Tuning an antibody Fv against a DUF6953 family protein

An arginine stands out on the target, a DUF6953 family protein from Pseudomonadota: it extends from a helix and pairs with acidic side chains from both chains of the starting antibody.

Target sequence: MKATASDAAAWMKNFIESNAILYQEVAVGEIIRQFGDHLSTVNSNGNLAISAAVLKVFNTITGNDVVWVRSERMWRKRQPYDSPGRQQP

Starting Fv: VH: QVQLQQSGSELVRPGASVKLSCKASGYTFTSQGIHWVKQRPGQGLEWIGTIYPKRGRKYYDEKFKNKATLTVDTSSSTAFMQLSSLTSEDSAVYFCTRELYLPGGLIGLDYWGQGTLVTVSA VL: QAVVTQESALTTSPGETVTLTCRSSTGAVGDGLPANWVQEKPDHFFTGLIGDTNKRFPGVPARFSGSLIGHKAALTITGAQTEDESVYFCALDEFDVYVFGGGTKLTVL

Computed backbone of the complex, before any changes:
Amino acid sequence: MKATASDAAAWMKNFIESNAILYQEVAVGEIIRQFGDHLSTVNSNGNLAISAAVLKVFNTITGNDVVWVRSERMWRKRQPYDSPGRQQP
Amino acid sequence: QVQLQQSGSELVRPGASVKLSCKASGYTFTSQGIHWVKQRPGQGLEWIGTIYPKRGRKYYDEKFKNKATLTVDTSSSTAFMQLSSLTSEDSAVYFCTRELYLPGGLIGLDYWGQGTLVTVSA
Amino acid sequence: QAVVTQESALTTSPGETVTLTCRSSTGAVGDGLPANWVQEKPDHFFTGLIGDTNKRFPGVPARFSGSLIGHKAALTITGAQTEDESVYFCALDEFDVYVFGGGTKLTVL
């Protein structure tokens, strides 16, 4: 049975809870290695990326508790100094 | 007043390199990202890459990963793009643009430089 | 590869309301692909209008508004003025990667 988008998304959430920070490039590499390349895609700029299906589940199960830091291309837990919304500078 | 002042036009031969500059003023240079965009005549806009001056993080479209090199000099509030191994396909106008981030989720490309024309001619 | 599609040209008159649209081949706009709108005037004078689909940048006239209409981003100019004659580019934001549409040439007669 092939791994599902939910399997990869749960891994991402647990990784952040254990390690505080998850870089996008680390996430995509580990998702391919652990769950398979069907959960990856090539994004609009031609770089390897996490599939939309995985990210949709990930965004749902983490809600407002996890933020995307644009300048570092990483996810981390929300902090008191963060602005409203999932995207941070 | 926010301004992005780009360097002057370049006429160069195939195989050469050029380094374009984008001097920022009117805001805290390290607080916002700088994106670079290519426009060829009669064609739309192509995103090249981004550099975030605060920590020097840079990201490229795969098409430009071996063509463009983005750098910053925070002491002069200047972003640079070096284009290498120039061919006629690199002839274009190149823009720098600021990615504004404001609390409350406003993110986007608000101020643009005036563009630098690069002409690659044998 | 994603394709961002815009009307190639639209014509309006001063005082009229006109809506420009922007569609992605790979997904619904606003569902992970926030839209930017950028105005190009001659010669290569670019100004950002809208970020995050519906938020005006500081200083942008209130007649410009951004929205979602179904699967598309929309730029609406309410009460078009002659100086609004320009090319308008949509740019879709995929985690700080911008994919530009081909631009819409707006004529105001």
């Amino acid at each position: 049975m092939k791994a599902t988008a939910s399997d990869a998304a749960a891994w991402m959430k647990n990784f952040i809870e254990s390690n505080a920070i998850l870089y996008q490039e680390v996430a995509v590499g580990e998702i391919i290695r652990q769950f398979g390349d069907h959960l990856s895609t090539v994004n609009s700029n031609g770089n390897l990326a996490i599939s939309a299906a995985v990210l949709k589940v990930f965004n749902t199960i983490t809600g407002n508790d996890v933020v995307w830091v644009r300048s570092e291309r990483m996810w981390r837990k929300r902090q008191p100094y963060d602005s409203p919304g999932r995207q941070q500078p | 007043q926010v301004q992005l002042q780009q360097s002057g036009s370049e006429l160069v031969r195939p195989g050469a390199s050029v380094k374009l500059s984008c001097k920022a003023s009117g805001y805290t240079f390290t607080s916002q990202g700088i994106h670079w965009v290519k426009q060829r005549p009669g064609q739309g806009l192509e995103w090249i890459g981004t550099i975030y001056p605060k920590r020097g993080r840079k990201y490229y479209d795969e098409k430009f990963k071996n063509k463009a090199t983005l750098t910053v000099d925070t002491s002069s509030s200047t972003a640079f793009m070096q284009l290498s191994s120039l061919t006629s396909e690199d002839s274009a106008v190149y823009f720098c643009t600021r990615e504004l981030y404001l609390p409350g989720g406003l993110i986007g490309l608000d101020y643009w430089g005036q563009g630098t024309l690069v002409t690659v001619s044998a | 590869q994603a394709v961002v599609t815009q009307e190639s040209a639209l014509t309006t008159s001063p005082g009229e309301t006109v809506t420009l649209t922007c569609r992605s081949s790979t997904g619904a706009v606003g569902d992970g692909l926030p839209a930017n709108w950028v105005q190009e005037k001659p010669d290569h004078f670019f100004t950002g209008l809208i970020g995050d689909t519906n938020k005006r940048f500081p200083g942008v006239p209130a007649r410009f508004s951004g929205s979602l209409i179904g699967h598309k981003a929309a730029l609406t100019i309410t009460g078009a003025q002659t100086e609004d004659e320009s090319v308008y580019f949509c740019a879709l934001d995929e985690f700080d990667v911008y994919v530009f549409g081909g631009g819409t040439k707006l004529t105001v007669l």

All structures and binding effects here come from computation, and none has been measured. HC and LC mark the antibody's heavy and light chains, each numbered sequentially; residues without a chain label, such as that arginine, R70, are the target's. Each candidate is compared with the baseline, the best design so far.

Candidate 1. HC Y52, in CDR-H2, rests against S71. Does HC Y52D make a stronger binder, a weaker one, or no difference? Result: A far weaker binder is predicted. No reliable binding pose emerges, perhaps because a short, charged side chain cannot replace the ring's packing near acidic E72.

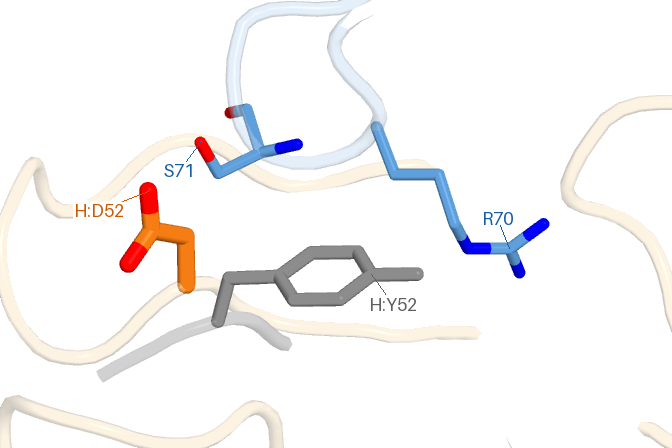
HC Y52D beside R70 and S71, with the old side chain gray, the new one orange and target residues blue. Each close-up shows one of several predicted models, with close polar atoms joined by dashes; the discussion ignores those that don't recur across predictions.

Candidate 2. HC Y101, in CDR-H3, hydrogen-bonds to the Q87 backbone and lies against Q88 and P89; LC D96, in CDR-L3, touches R70 and forms a salt bridge with R73. Does HC Y101V + LC D96N give the target a stronger partner? Result: No, a roughly equivalent one is predicted. The valine reaches only P89, while the asparagine trades the salt bridge for hydrogen bonds to W68 and the R70 backbone. Gains and losses may cancel.

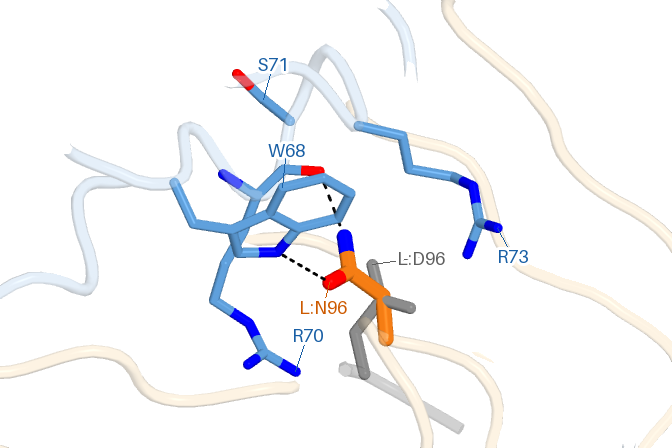
LC D96N with W68, R70, S71 and R73.

Candidate 3. What would you expect from HC Y101F, which removes the hydroxyl from the ring lying along Q87, Q88 and P89? Result: Expect stronger binding, and a new baseline. The hydrogen bond goes, but the phenylalanine fits against R70 as well as all of those loop residues. Broad ring packing seems to matter more here than the hydroxyl.

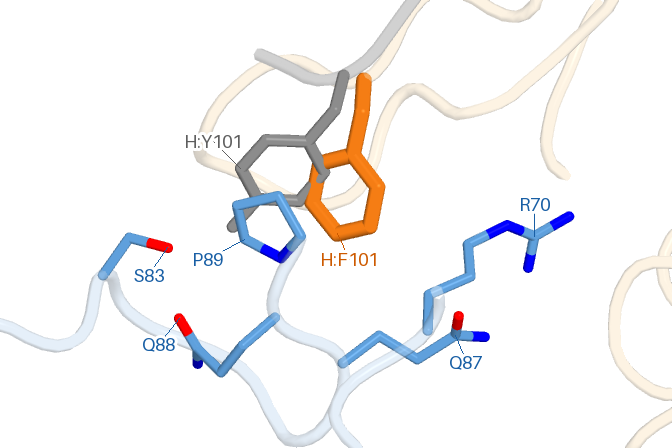
HC Y101F with R70, Q87, Q88 and P89.

Candidate 4. HC R55, in CDR-H2, pairs with E72, while LC G32, in CDR-L1, has no lasting contact. Where does HC R55K + LC G32Y belong: stronger, weaker or unchanged? Result: Weaker, by prediction. The lysine keeps the salt bridge and the tyrosine meets N59, so the contacts do not explain the drop.

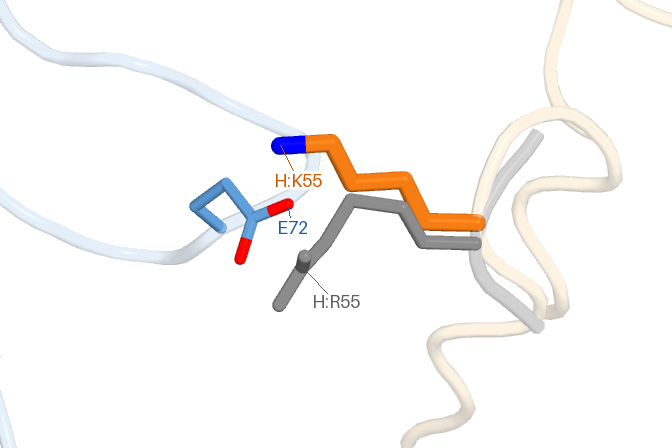
HC R55K beside E72.

Candidate 5. HC I107, in CDR-H3, leans on R70 and Q87, and LC D96 now pairs with R70. Would HC I107G + LC D96N offer a stronger partner than the baseline? Result: No, a much weaker one in the model. The glycine loses hold of the target, the asparagine bonds to the R70 backbone without a salt bridge, and LC Y98 loses its hydrogen bond to R70. Thinning that arginine's surroundings is the likely cost, though neither swap is isolated.

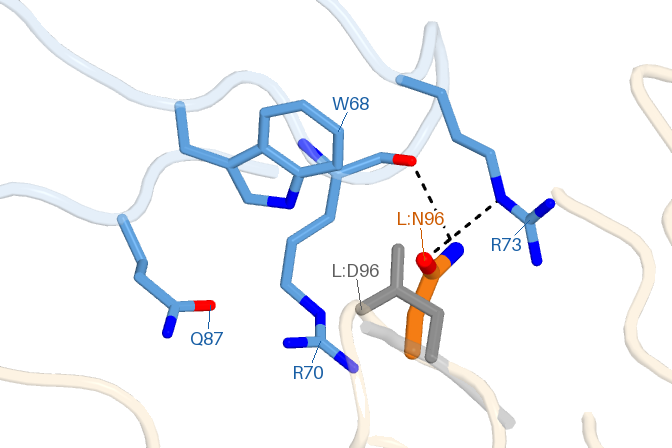
LC D96N with W68, R70, R73 and Q87.

Candidate 6. HC Y52 touches S71, and HC F101 spans R70 and Q87 to P89. What should follow from HC Y52L + HC F101W? Result: Expect weaker binding. The leucine meets E72 instead, the tryptophan exchanges Q87 and Q88 for S71, and HC Y59 loses its bond to the S71 backbone. The altered shapes appear to shift the binder into a poorer fit.

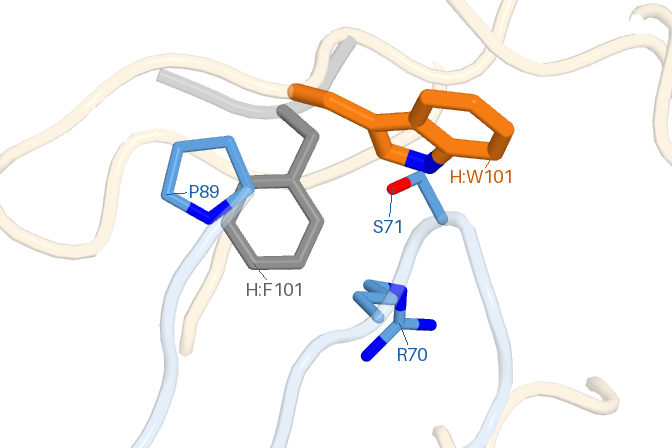
HC F101W with R70, S71 and P89, the old binder overlaid on the new pose.

Candidate 7. LC K55, in CDR-L2, makes no regular contact with the target. Is LC K55I stronger, weaker or the same? Result: Weaker, as computed. The isoleucine makes none either, yet HC I107 comes away from R70 and Q87, and LC F95 from L55, suggesting an indirect effect.

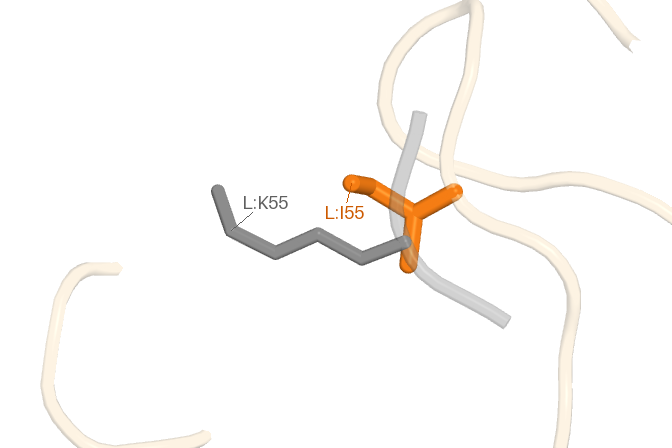
LC K55I, with no target residue near enough to draw.

Candidate 8. HC Y59, in CDR-H2, bonds to the S71 backbone and lies against R73; LC D96 pairs with R70. Does the target gain a stronger partner from HC Y59R + LC D96L? Result: No, a far weaker one is predicted, with no dependable pose. Adding a positive charge and removing a negative one beside the target's arginines probably works against binding.

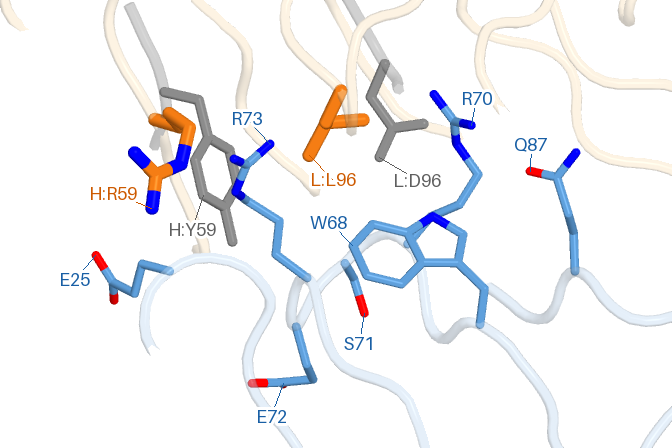
HC Y59R + LC D96L with target residues including R70, S71, E72 and R73.

Candidate 9. LC P34, in CDR-L1, has no persistent contact. What would LC P34Y do? Result: Expect weaker binding. The tyrosine only grazes Q87. Contacts appear with S44 and W75, but hydrogen bonds from HC E62 to N45 and LC Y98 to R70 disappear, which may outweigh them.

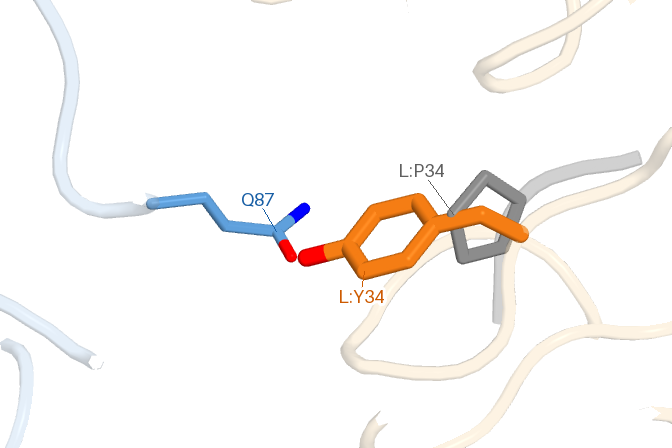
LC P34Y beside Q87.

Candidate 10. HC Y52 and HC Y59 both engage S71, the latter also touching R73. How would you sort HC Y52F + HC Y59E: stronger, weaker or unchanged? Result: Much weaker, by prediction. The phenylalanine touches R70 and S71, and the glutamate bonds to N47 and pairs with R73. However, the S71 backbone bond and the salt bridge from HC R57 to E72 are lost, and the new charge pair apparently cannot compensate.

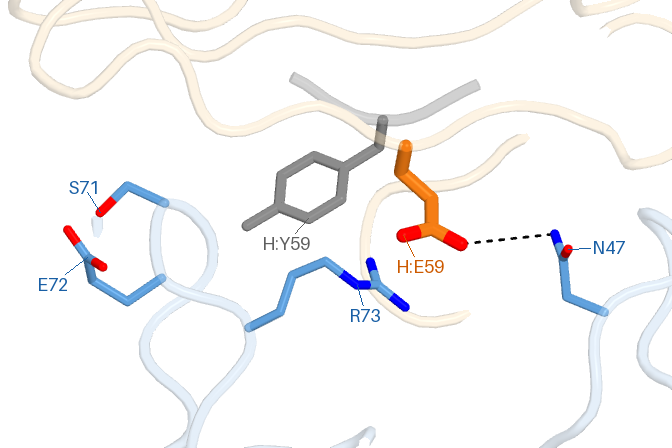
HC Y59E with N47, S71, E72 and R73.

Candidate 11. LC G32 has no lasting contact, and LC V97, in CDR-L3, sits against N45. Is LC G32Y + LC V97D a stronger partner? Result: Yes, it is predicted to be, and both swaps join the baseline. The tyrosine just brushes N59, while the aspartate hydrogen-bonds to N43 and N45 and pairs with R73. An acid plausibly suits this polar patch, though the swaps' contributions cannot be separated.

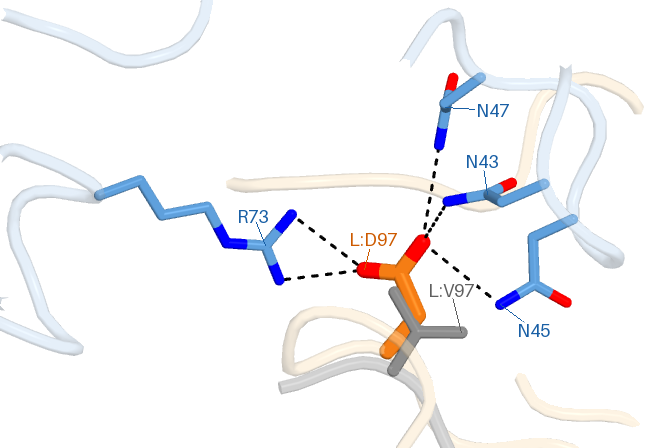
LC V97D with N43, N45, N47 and R73.

Candidate 12. LC D96 now bonds to W68, pairs with R70 and holds R73 through its own backbone. What do you expect of LC D96G? Result: Expect stronger binding; the swap is carried forward. Only the backbone bond remains, while HC Y59 settles against S71, LC A2 against S44 and LC Y32 against N59. Glycine may relax the loop or ease crowding among its acids.

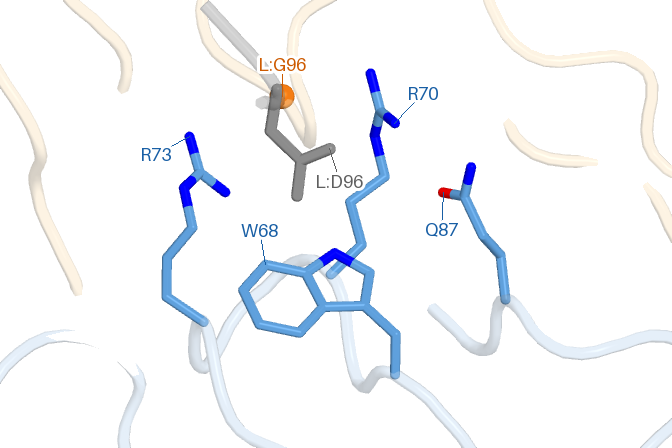
LC D96G with W68, R70, R73 and Q87.

Candidate 13. HC Y52 touches S71 and now bonds to R73, as does the LC G96 backbone. Stronger, weaker or no change for HC Y52N + LC G96E? Result: Far weaker in the model. The glutamate pairs with R73, but the asparagine scarcely reaches S71, and HC R57 and HC Y59 lose bonds to the target's backbone. Losing the ring may loosen CDR-H2, and losing the glycine may add to the cost.

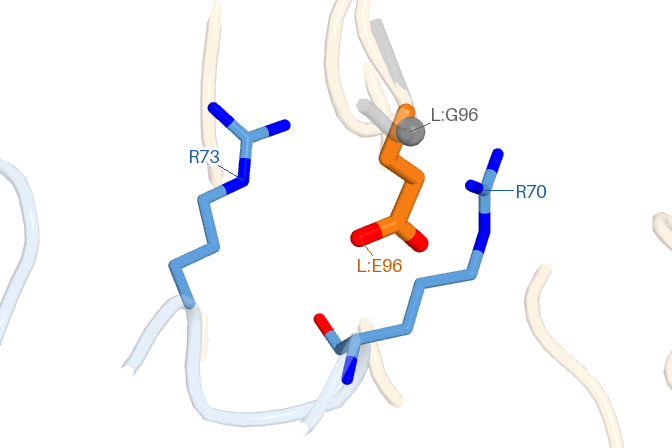
LC G96E with R70 and R73.

Candidate 14. LC D97 forms a salt bridge with R73. Could LC D97Y make a stronger partner? Result: No, a weaker one is predicted. The ring lies against N45 and R73, but the salt bridge goes, as does the LC F95 backbone bond to R73. Charge seems more useful here than bulk.

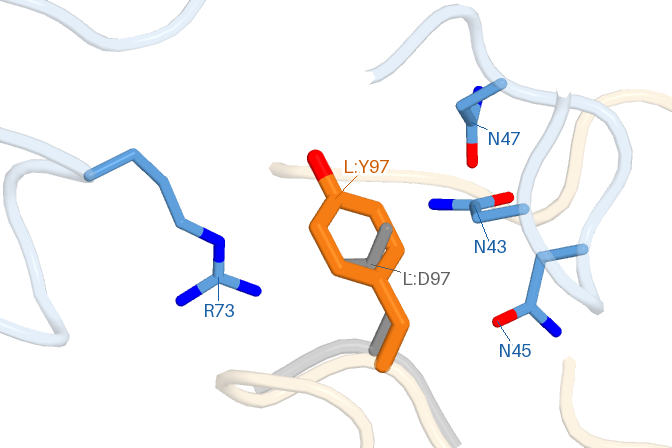
LC D97Y with N43, N45, N47 and R73.

Candidate 15. HC L102, in CDR-H3, has no stable contact. What would you anticipate from HC L102E? Result: Expect roughly unchanged binding, so the baseline stays. The glutamate finds no lasting partner either, which probably explains why the added charge matters little.

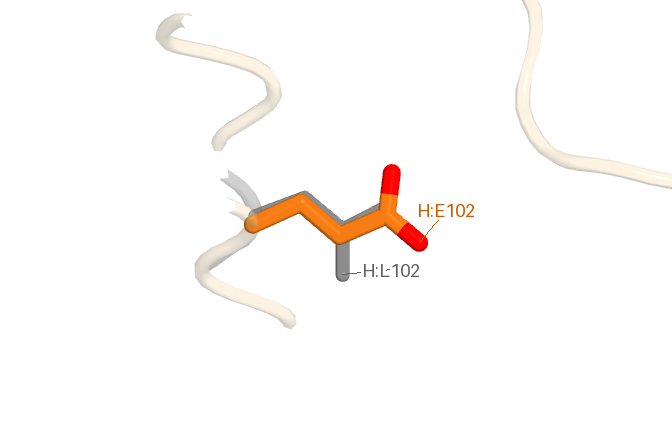
HC L102E, with no target residue close enough to show.

Candidate 16. Neither HC Q32, in CDR-H1, nor LC P34 keeps in touch with the target. Is HC Q32G + LC P34Y stronger, weaker or unchanged? Result: Stronger, as computed, and both swaps are kept. The glycine makes no regular contact and the new tyrosine only skims Q87, but LC A2 gains a backbone bond with S44, and LC Y32 reaches L55 and the K56 backbone. The benefit looks indirect. Since LC P34Y alone fared worse earlier, either HC Q32G or the changed baseline may make the difference.

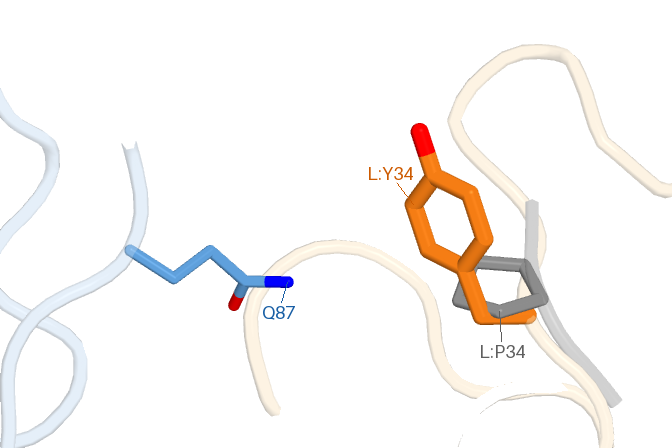
LC P34Y near Q87.

Candidate 17. LC Y98, in CDR-L3, hydrogen-bonds to R70 and, through its backbone, to N45. Does LC Y98F give the target a stronger partner? Result: No, an equivalent one is predicted, and the tyrosine stays. The backbone bond survives while the R70 bond is lost, suggesting that the hydroxyl contributes little.

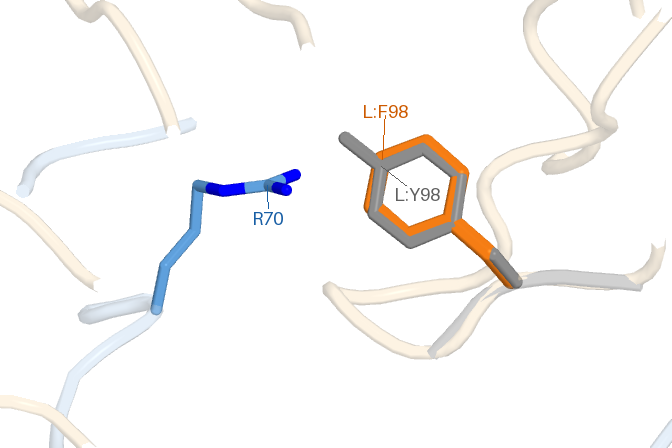
LC Y98F beside R70.

The best design overall is candidate 16, carrying HC Q32G + HC Y101F + LC G32Y + LC P34Y + LC D96G + LC V97D. It is predicted to bind far better than the starting Fv, and its interface is modelled with confidence.

Final Fv: VH: QVQLQQSGSELVRPGASVKLSCKASGYTFTSGGIHWVKQRPGQGLEWIGTIYPKRGRKYYDEKFKNKATLTVDTSSSTAFMQLSSLTSEDSAVYFCTRELFLPGGLIGLDYWGQGTLVTVSA VL: QAVVTQESALTTSPGETVTLTCRSSTGAVGDYLYANWVQEKPDHFFTGLIGDTNKRFPGVPARFSGSLIGHKAALTITGAQTEDESVYFCALDEFGDYVFGGGTKLTVL

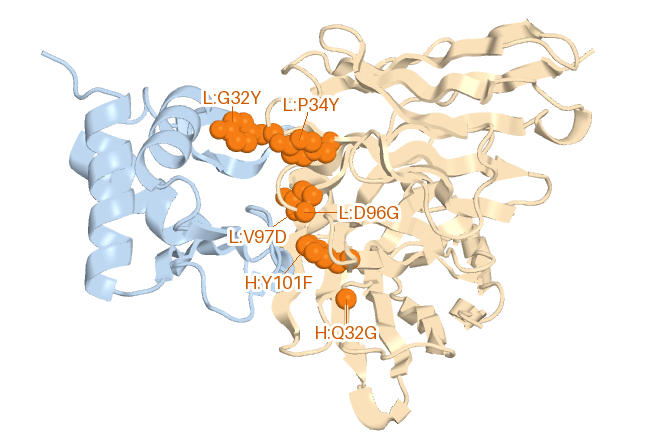
The final complex, with the target pale blue, the binder pale orange and side chains that differ from the start as orange spheres.

What does this target want from a binder? The predictions favor surrounding its arginines with both acids and packing surfaces. R70 pairs with HC E99 and LC D93 and is flanked by HC I107 and HC F101, where phenylalanine does better than tyrosine along the Q87 to P89 loop. R73 takes an acid at LC 97, the ring of HC Y59 and backbone bonds from CDR-L3, where glycine is preferred to aspartate at LC 96 once LC 97 is acidic.

They also favor keeping tyrosines at HC 52 and HC 59 against S71, and arginines at HC 55 and HC 57 opposite E72. Around this core, aromatic LC F95 covers L55 and W68, LC Y32 meets the helix from L55 to N59, and CDR-L3 and framework residues hydrogen-bond to S44, S44's neighbor N45, and N47.

The predictions disfavor an acid at HC 52 and a bulky ring in place of the acid at LC 97. Every candidate replacing HC Y52, HC Y59 or HC I107 loses ground, although most carry a second swap. A new salt bridge is no guarantee of improvement, and positions with little direct contact, such as LC 34 and LC 55, can still change the modelled fit.